Designing a minibinder for a bacterial molybdenum cofactor carrier

The binder covers a surface formed by two helices of the molybdenum cofactor carrier and the loops beside them. Exposed nonpolar side chains and glycines lie there among several arginines.

Target sequence: MSGDTGAGTLDRVVSGGQTGVDRAALDAAREMGIPFGGWCPRGRRAEDGPIPATYPLRETPSGGYPERTAWNVRDSDGTLVITRGKPRGGTGLTVSLARRAGRPVLVVDLEAGYRVSDARAFLAENDIRVLNVAGPRESETPGIHDEAVGFLRELLS

Starting binder, 63 residues: MSVYLKDLPKERQEKLSKLLEEAKRKLPDNGVYEIELDGEIYFIMDDPMNEGDLAVYLYDPER

All structures and binding outcomes here come from computation, and none has been measured experimentally. Each variant mutates the working design, the best binder so far, and is compared with it.

Binder Pro48, in a loop, rests against target Tyr65 and Arg137. Does Pro48Arg tend to improve or spoil binding?

Prediction: It tends to spoil it. The new arginine lies near target Arg137, so charge repulsion is a likely cause. Binder Met45 also loses contact with target Gly89.

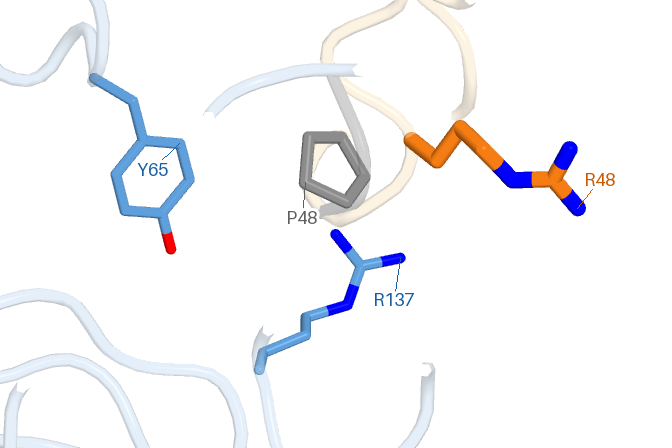
Pro48Arg beside target Tyr65 and Arg137, with the old side chain gray, the new one orange and target residues blue. Dashes in these pictures mark polar contacts in a single prediction; some don't hold up in repeat predictions, and the text doesn't count them.

Binder Phe43, on the second strand, packs against target Leu93, Ser96, Leu97 and Arg100. Does Phe43Asn reduce affinity?

Prediction: Yes, affinity seems to fall sharply, and no reliable pose emerges. A small polar amide is probably a poor cover for the two leucines.

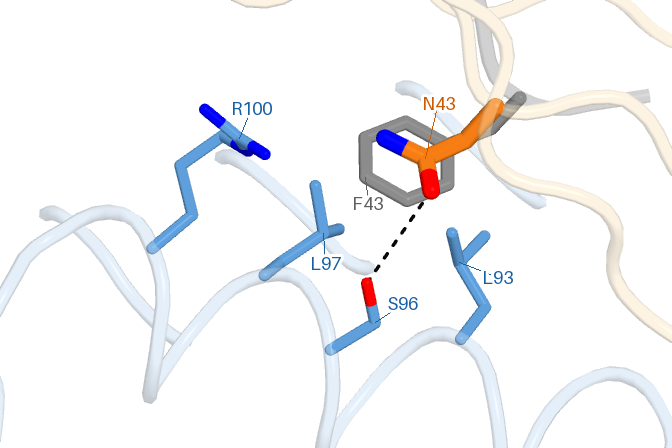
Phe43Asn with target Leu93, Ser96, Leu97 and Arg100.

The binder's terminal Arg63 hydrogen-bonds through its backbone to target Arg74. Is it true that the Arg63Lys variant binds more poorly?

Prediction: No, binding is comparable, and Arg63 stays. Lysine only grazes target Arg74, and binder Met45 leaves target Gly89, suggesting that neither contact is essential.

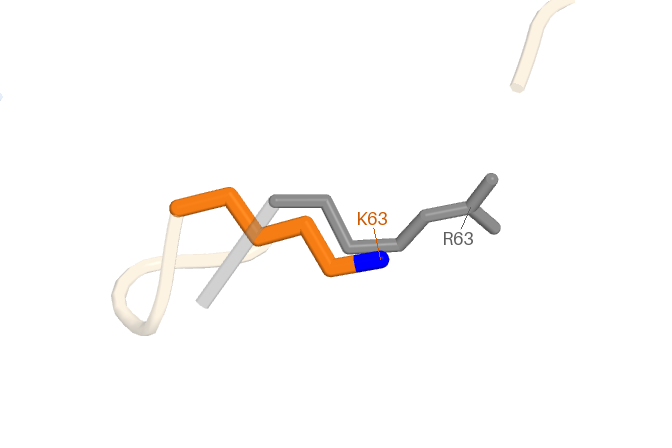
Arg63Lys, with no target residue near enough to draw.

Binder loop residue Asn30 makes a backbone-to-backbone hydrogen bond with target Gly89, while binder Arg63 bonds to target Arg74. Does Asn30Gln/Arg63Gly help or harm binding?

Prediction: It does great harm, leaving the placement uncertain. Both original bonds use the binder's backbone, so altered loop shape could be responsible, but neither mutation can be singled out.

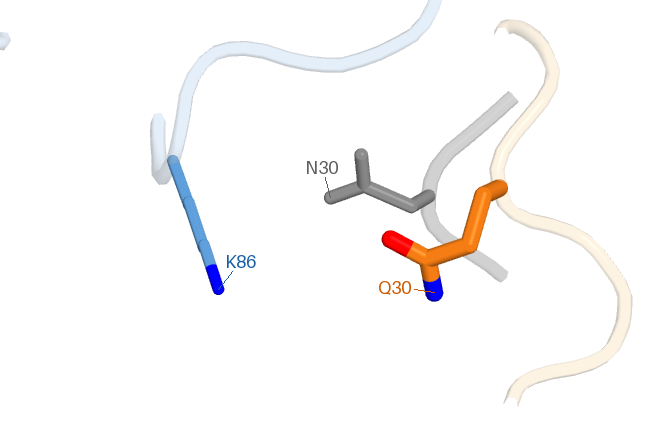
Asn30Gln near target Lys86.

Arg63Asp reverses the charge of the binder residue whose backbone meets target Arg74. Does it lower affinity?

Prediction: Yes, affinity seems to decrease. Aspartate forms a salt bridge with target Arg74 and touches target Trp71, yet these favorable-looking contacts do not explain the loss.

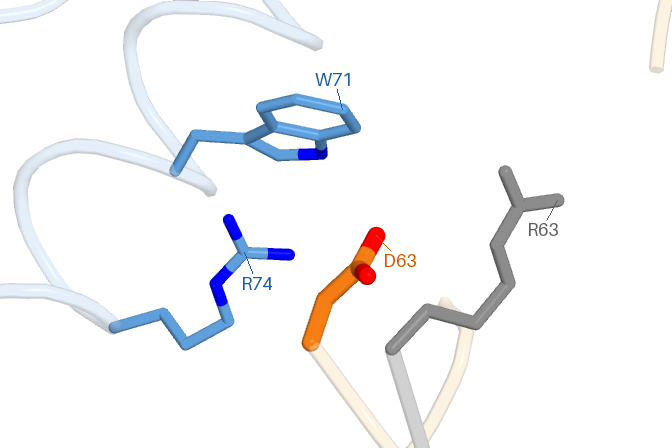
Arg63Asp with target Trp71 and Arg74.

Binder Ile41 leans on target Arg100, and binder Phe43 covers the target's Leu93 and Leu97. Is Ile41Arg/Phe43Lys a weaker binder than the working design?

Prediction: Yes, far weaker, with no dependable pose. Together the mutations probably sacrifice nonpolar packing and crowd positive charge around target Arg100.

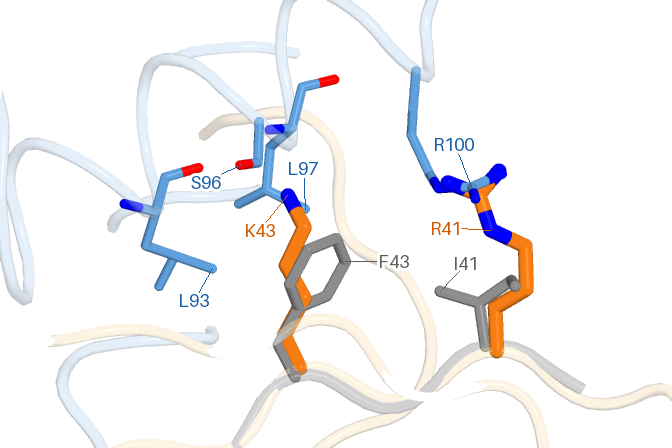
Ile41Arg/Phe43Lys laid onto the earlier pose, with target Leu93, Ser96, Leu97 and Arg100.

Binder Met49, in a loop, lies against target Glu47 and Tyr65. Does Met49Glu improve or spoil binding?

Prediction: It improves it, and this variant becomes the working design. Glutamate still packs against target Tyr65 and adds a hydrogen bond to it, another to the target's Glu47 backbone, and a salt bridge with target Arg45. Satisfying these polar groups apparently outweighs binder Pro48 losing contact with target Arg137.

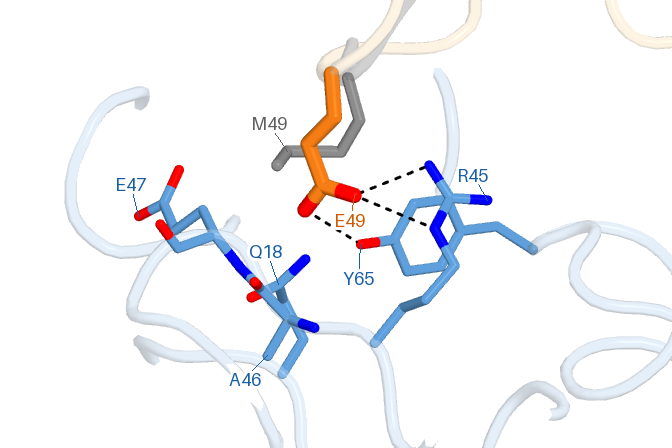
Met49Glu with target Gln18, Arg45, Ala46, Glu47 and Tyr65.

Binder loop residue Tyr4 brushes target Arg45, and Ala55, on the binder's third strand, sits against target Pro66. Does Tyr4Phe/Ala55Leu reduce affinity?

Prediction: Yes, it seems to. Phenylalanine finds no lasting contact, and leucine reaches only the same proline. Either the missing hydroxyl or the added bulk could be the cause.

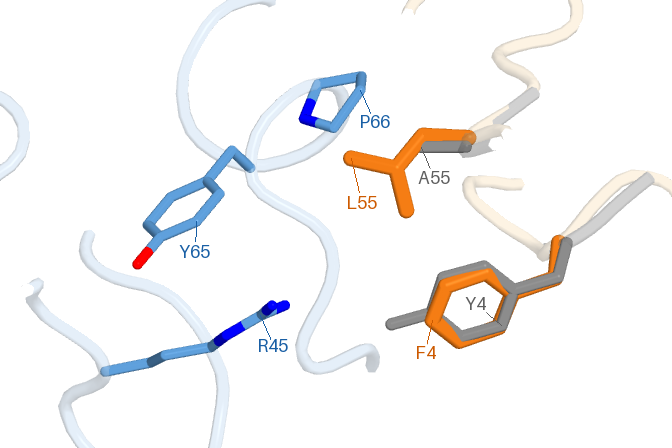
Tyr4Phe/Ala55Leu with target Arg45, Tyr65 and Pro66.

Binder loop residue Asn50 skims target Arg45, while third-strand Tyr57 packs against target Pro66, Glu67, Ala70 and Leu97. Would Asn50Asp/Tyr57Ile bind more poorly?

Prediction: Yes, much more poorly, without a credible pose. Losing the broad aromatic ring is a plausible cause, though the added charge may also contribute.

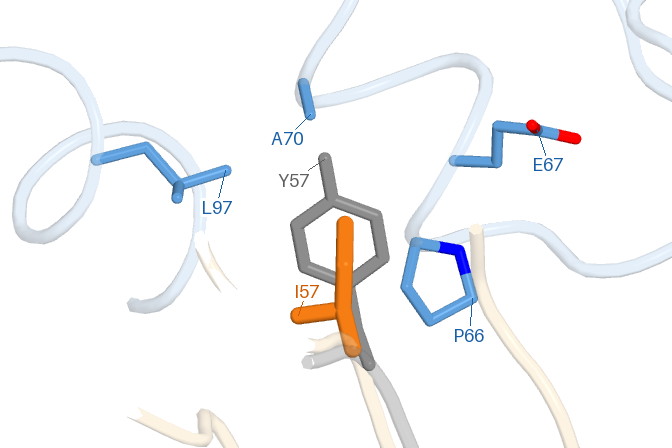
Tyr57Ile with target Pro66, Glu67, Ala70 and Leu97.

Binder Tyr4 has only its glancing contact with target Arg45. Does Tyr4Trp help or hinder binding?

Prediction: It seems to do neither, so Tyr4 remains. Tryptophan settles against target Gly63 and Gly64, and binder Ser2 meets target Glu67, but these peripheral contacts apparently add little.

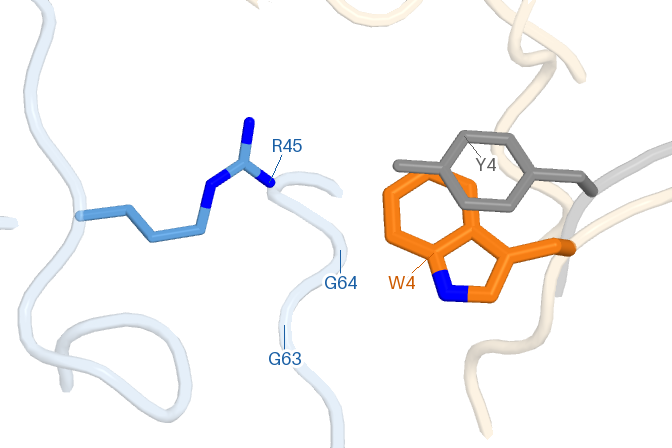
Tyr4Trp with target Arg45, Gly63 and Gly64.

Binder loop residue Asp53 has no steady partner, whereas binder Tyr57 spans target Pro66, Glu67, Ala70 and Leu97. Does Asp53Leu/Tyr57Trp lower affinity?

Prediction: No, affinity seems to increase, and both mutations are carried forward. Tryptophan covers target Pro66, Glu67 and Ala70 but leaves Leu97, and binder Met45 leaves target Gly89. Leu53 makes no lasting contact. The larger ring may fit the helix better, although neither mutation is tested alone.

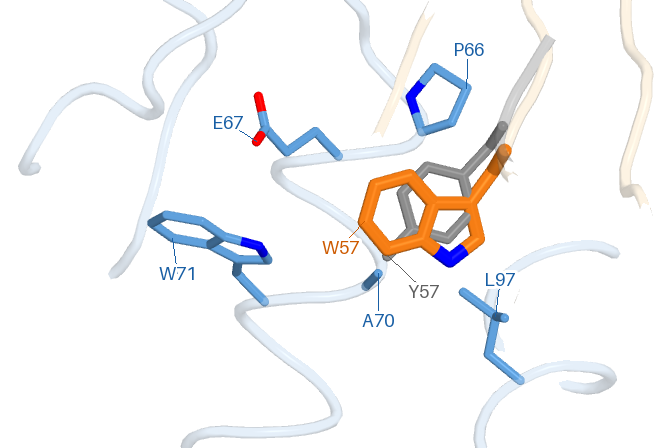
Tyr57Trp with target Pro66, Glu67, Ala70, Trp71 and Leu97.

Binder Asn30 pairs its backbone with that of target Gly89. Is it true that Asn30Asp weakens binding?

Prediction: Yes, binding is weaker. The backbone bond survives, so the contacts leave this result unexplained.

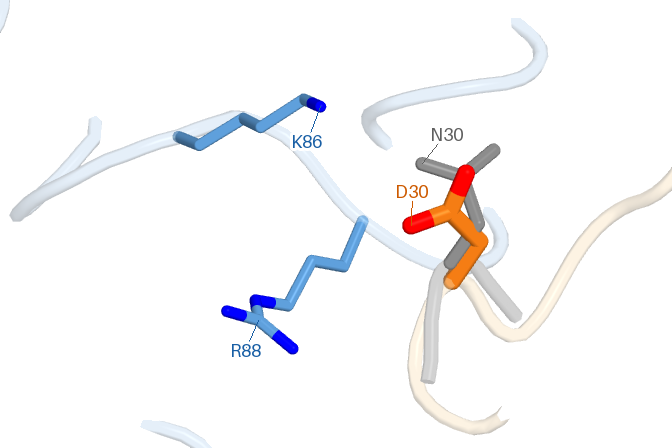
Asn30Asp near target Lys86 and Arg88.

Binder Phe43 covers target Leu93 and Leu97, and binder Glu49 bonds with target Arg45, Glu47 and Tyr65. Does Phe43Val/Glu49Arg improve or spoil binding?

Prediction: It spoils it badly, and no trustworthy pose remains. Valine may be too short for the leucines, and arginine may repel target Arg45. Either could suffice.

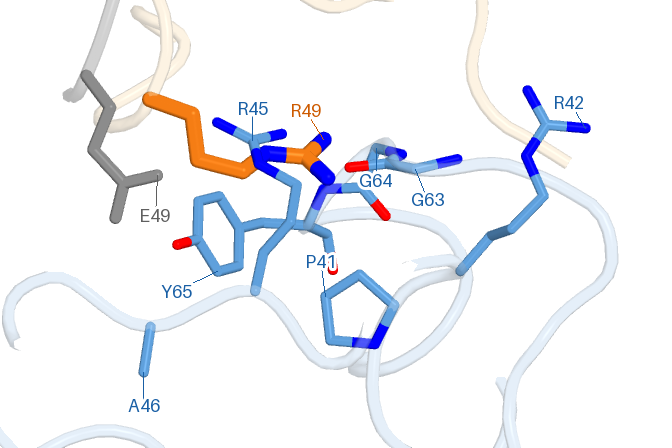
Glu49Arg laid onto the earlier pose, with target Pro41, Arg42, Arg45, Ala46, Gly63, Gly64 and Tyr65.

Binder Glu49 has a salt bridge to target Arg45 and hydrogen bonds to target Glu47 and Tyr65. Does Glu49Thr reduce affinity?

Prediction: No, affinity seems to rise, and Thr49 joins the working design. Threonine hydrogen-bonds to target Arg45 and Tyr65 and packs against Glu47 and Tyr65. Binder Asp47 now touches target Tyr65, and binder Arg63 forms a salt bridge with target Glu67. A compact, neutral side chain probably keeps useful bonds without putting negative charge beside target Glu47.

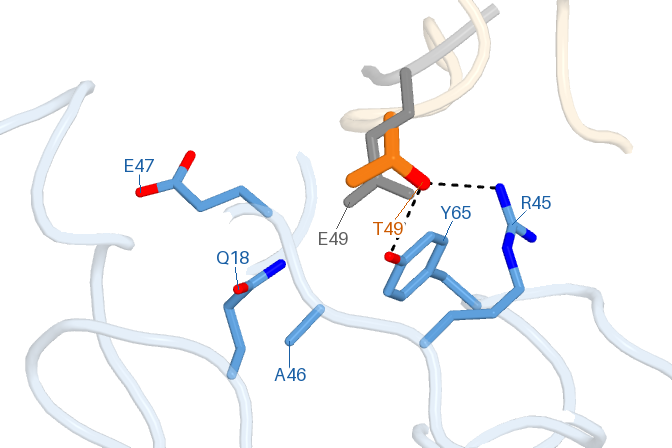
Glu49Thr with target Gln18, Arg45, Ala46, Glu47 and Tyr65.

In this working design, binder Tyr4 hydrogen-bonds to target Arg45. Would Tyr4Glu bind more poorly?

Prediction: Yes, far more poorly, with no convincing pose. Although glutamate could in principle pair with arginine, the earlier tolerance of tryptophan suggests that a large ring matters more here.

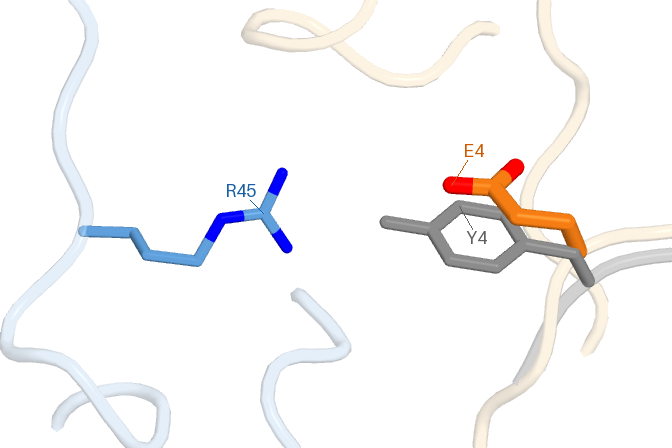
Tyr4Glu near target Arg45.

Binder Thr49 hydrogen-bonds to target Arg45 and Tyr65 and touches target Glu47. Does Thr49Ile help or harm binding?

Prediction: It harms it greatly. Isoleucine keeps only the packing on target Tyr65. Binder Tyr4 loses its bond to target Arg45, binder Asp47 leaves target Tyr65, and binder Trp57 trades target Glu67 for Leu97. Both side chains are beta-branched, so threonine's hydroxyl is probably the main difference.

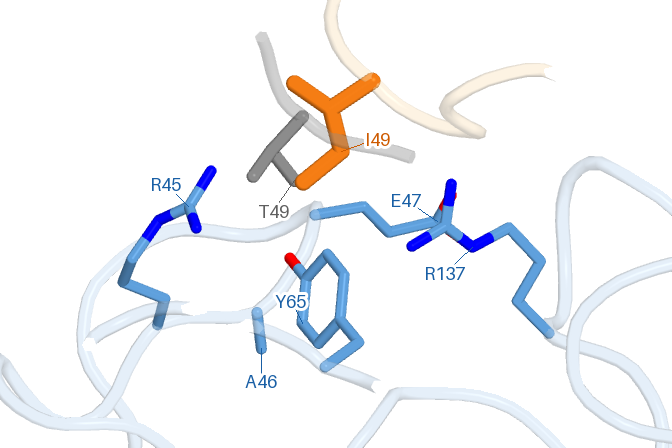
Thr49Ile with target Arg45, Ala46, Glu47, Tyr65 and Arg137.

Binder Met45, on the second strand, fits against target Pro66 and Gly90. Does Met45Tyr lower affinity?

Prediction: Yes, affinity seems to drop steeply. Tyrosine contacts target Gly64 and Pro66, and the binder shifts. Some new contacts form, but binder Tyr4 loses its bond to target Arg45, Asn30 its backbone pairing with target Gly89, and Val32 its contact with target Gly92. The rigid ring probably cannot fit where methionine bends.

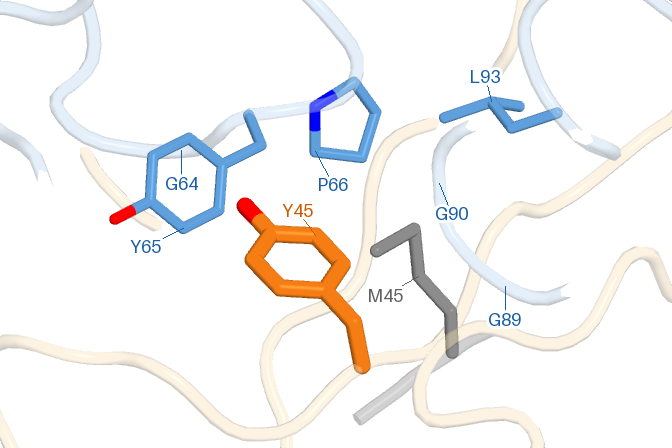
Met45Tyr with target Gly64, Tyr65, Pro66, Gly89, Gly90 and Leu93.

Binder Phe43 still lies across target Leu93, Ser96, Leu97 and Arg100. Is Phe43Leu a poorer binder than the working design?

Prediction: Yes, much poorer, and its placement is unreliable. Leucine is also nonpolar, so this site seems to need the size and flat face of the ring.

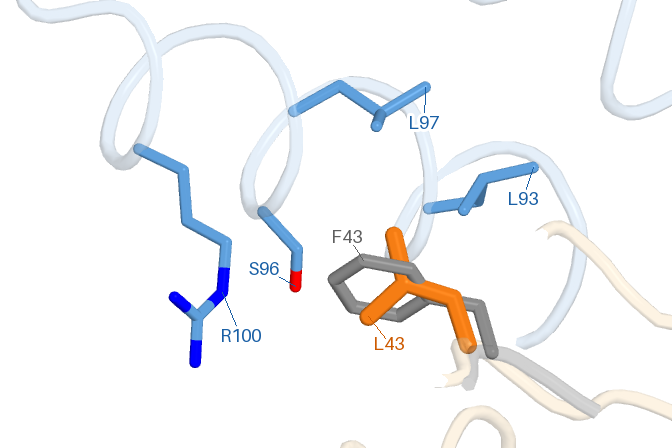
Phe43Leu with target Leu93, Ser96, Leu97 and Arg100.

The best design overall carries Met49Thr/Asp53Leu/Tyr57Trp. It is predicted to bind far better than the starting binder, with a confidently modelled interface.

Final binder: MSVYLKDLPKERQEKLSKLLEEAKRKLPDNGVYEIELDGEIYFIMDDPTNEGLLAVWLYDPER

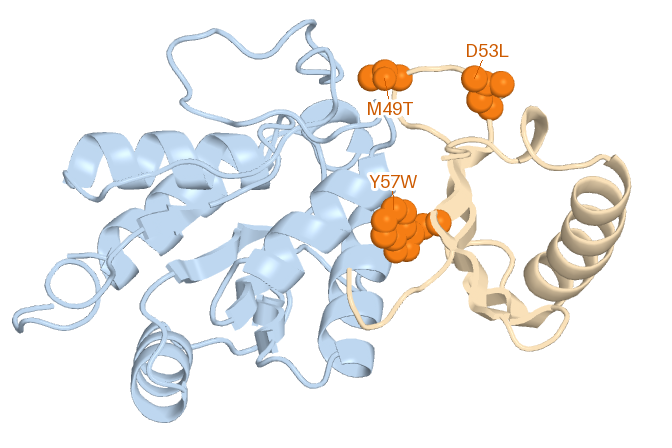
The final complex, with the target pale blue, the binder pale orange and side chains that differ from the start as orange spheres.

The predictions favor a nonpolar center on the binder: Phe43 over target Leu93 and Leu97, flexible Met45 against target Pro66 and Gly90, and a large aromatic at 57 over target Pro66 and Ala70, with tryptophan favored in company with Leu53. Binder Val32 and Ile41 extend this packing.

Around that center, they favor a small hydrogen-bonding side chain at binder position 49, with threonine the best tried, plus Pro48, an aromatic at 4, Asn30 beside target Gly89, and arginine or lysine at 63. Binder Glu34 and Asp47 supply salt bridges to target Arg100 and Arg45.

The changes they disfavor in the binder are removing the ring at 43, adding one at 45, a nonpolar side chain at 49, and positive charge near target Arg137. Despite the target's many arginines, acidic residues at binder positions 4, 30 and 63 are also predicted to weaken binding.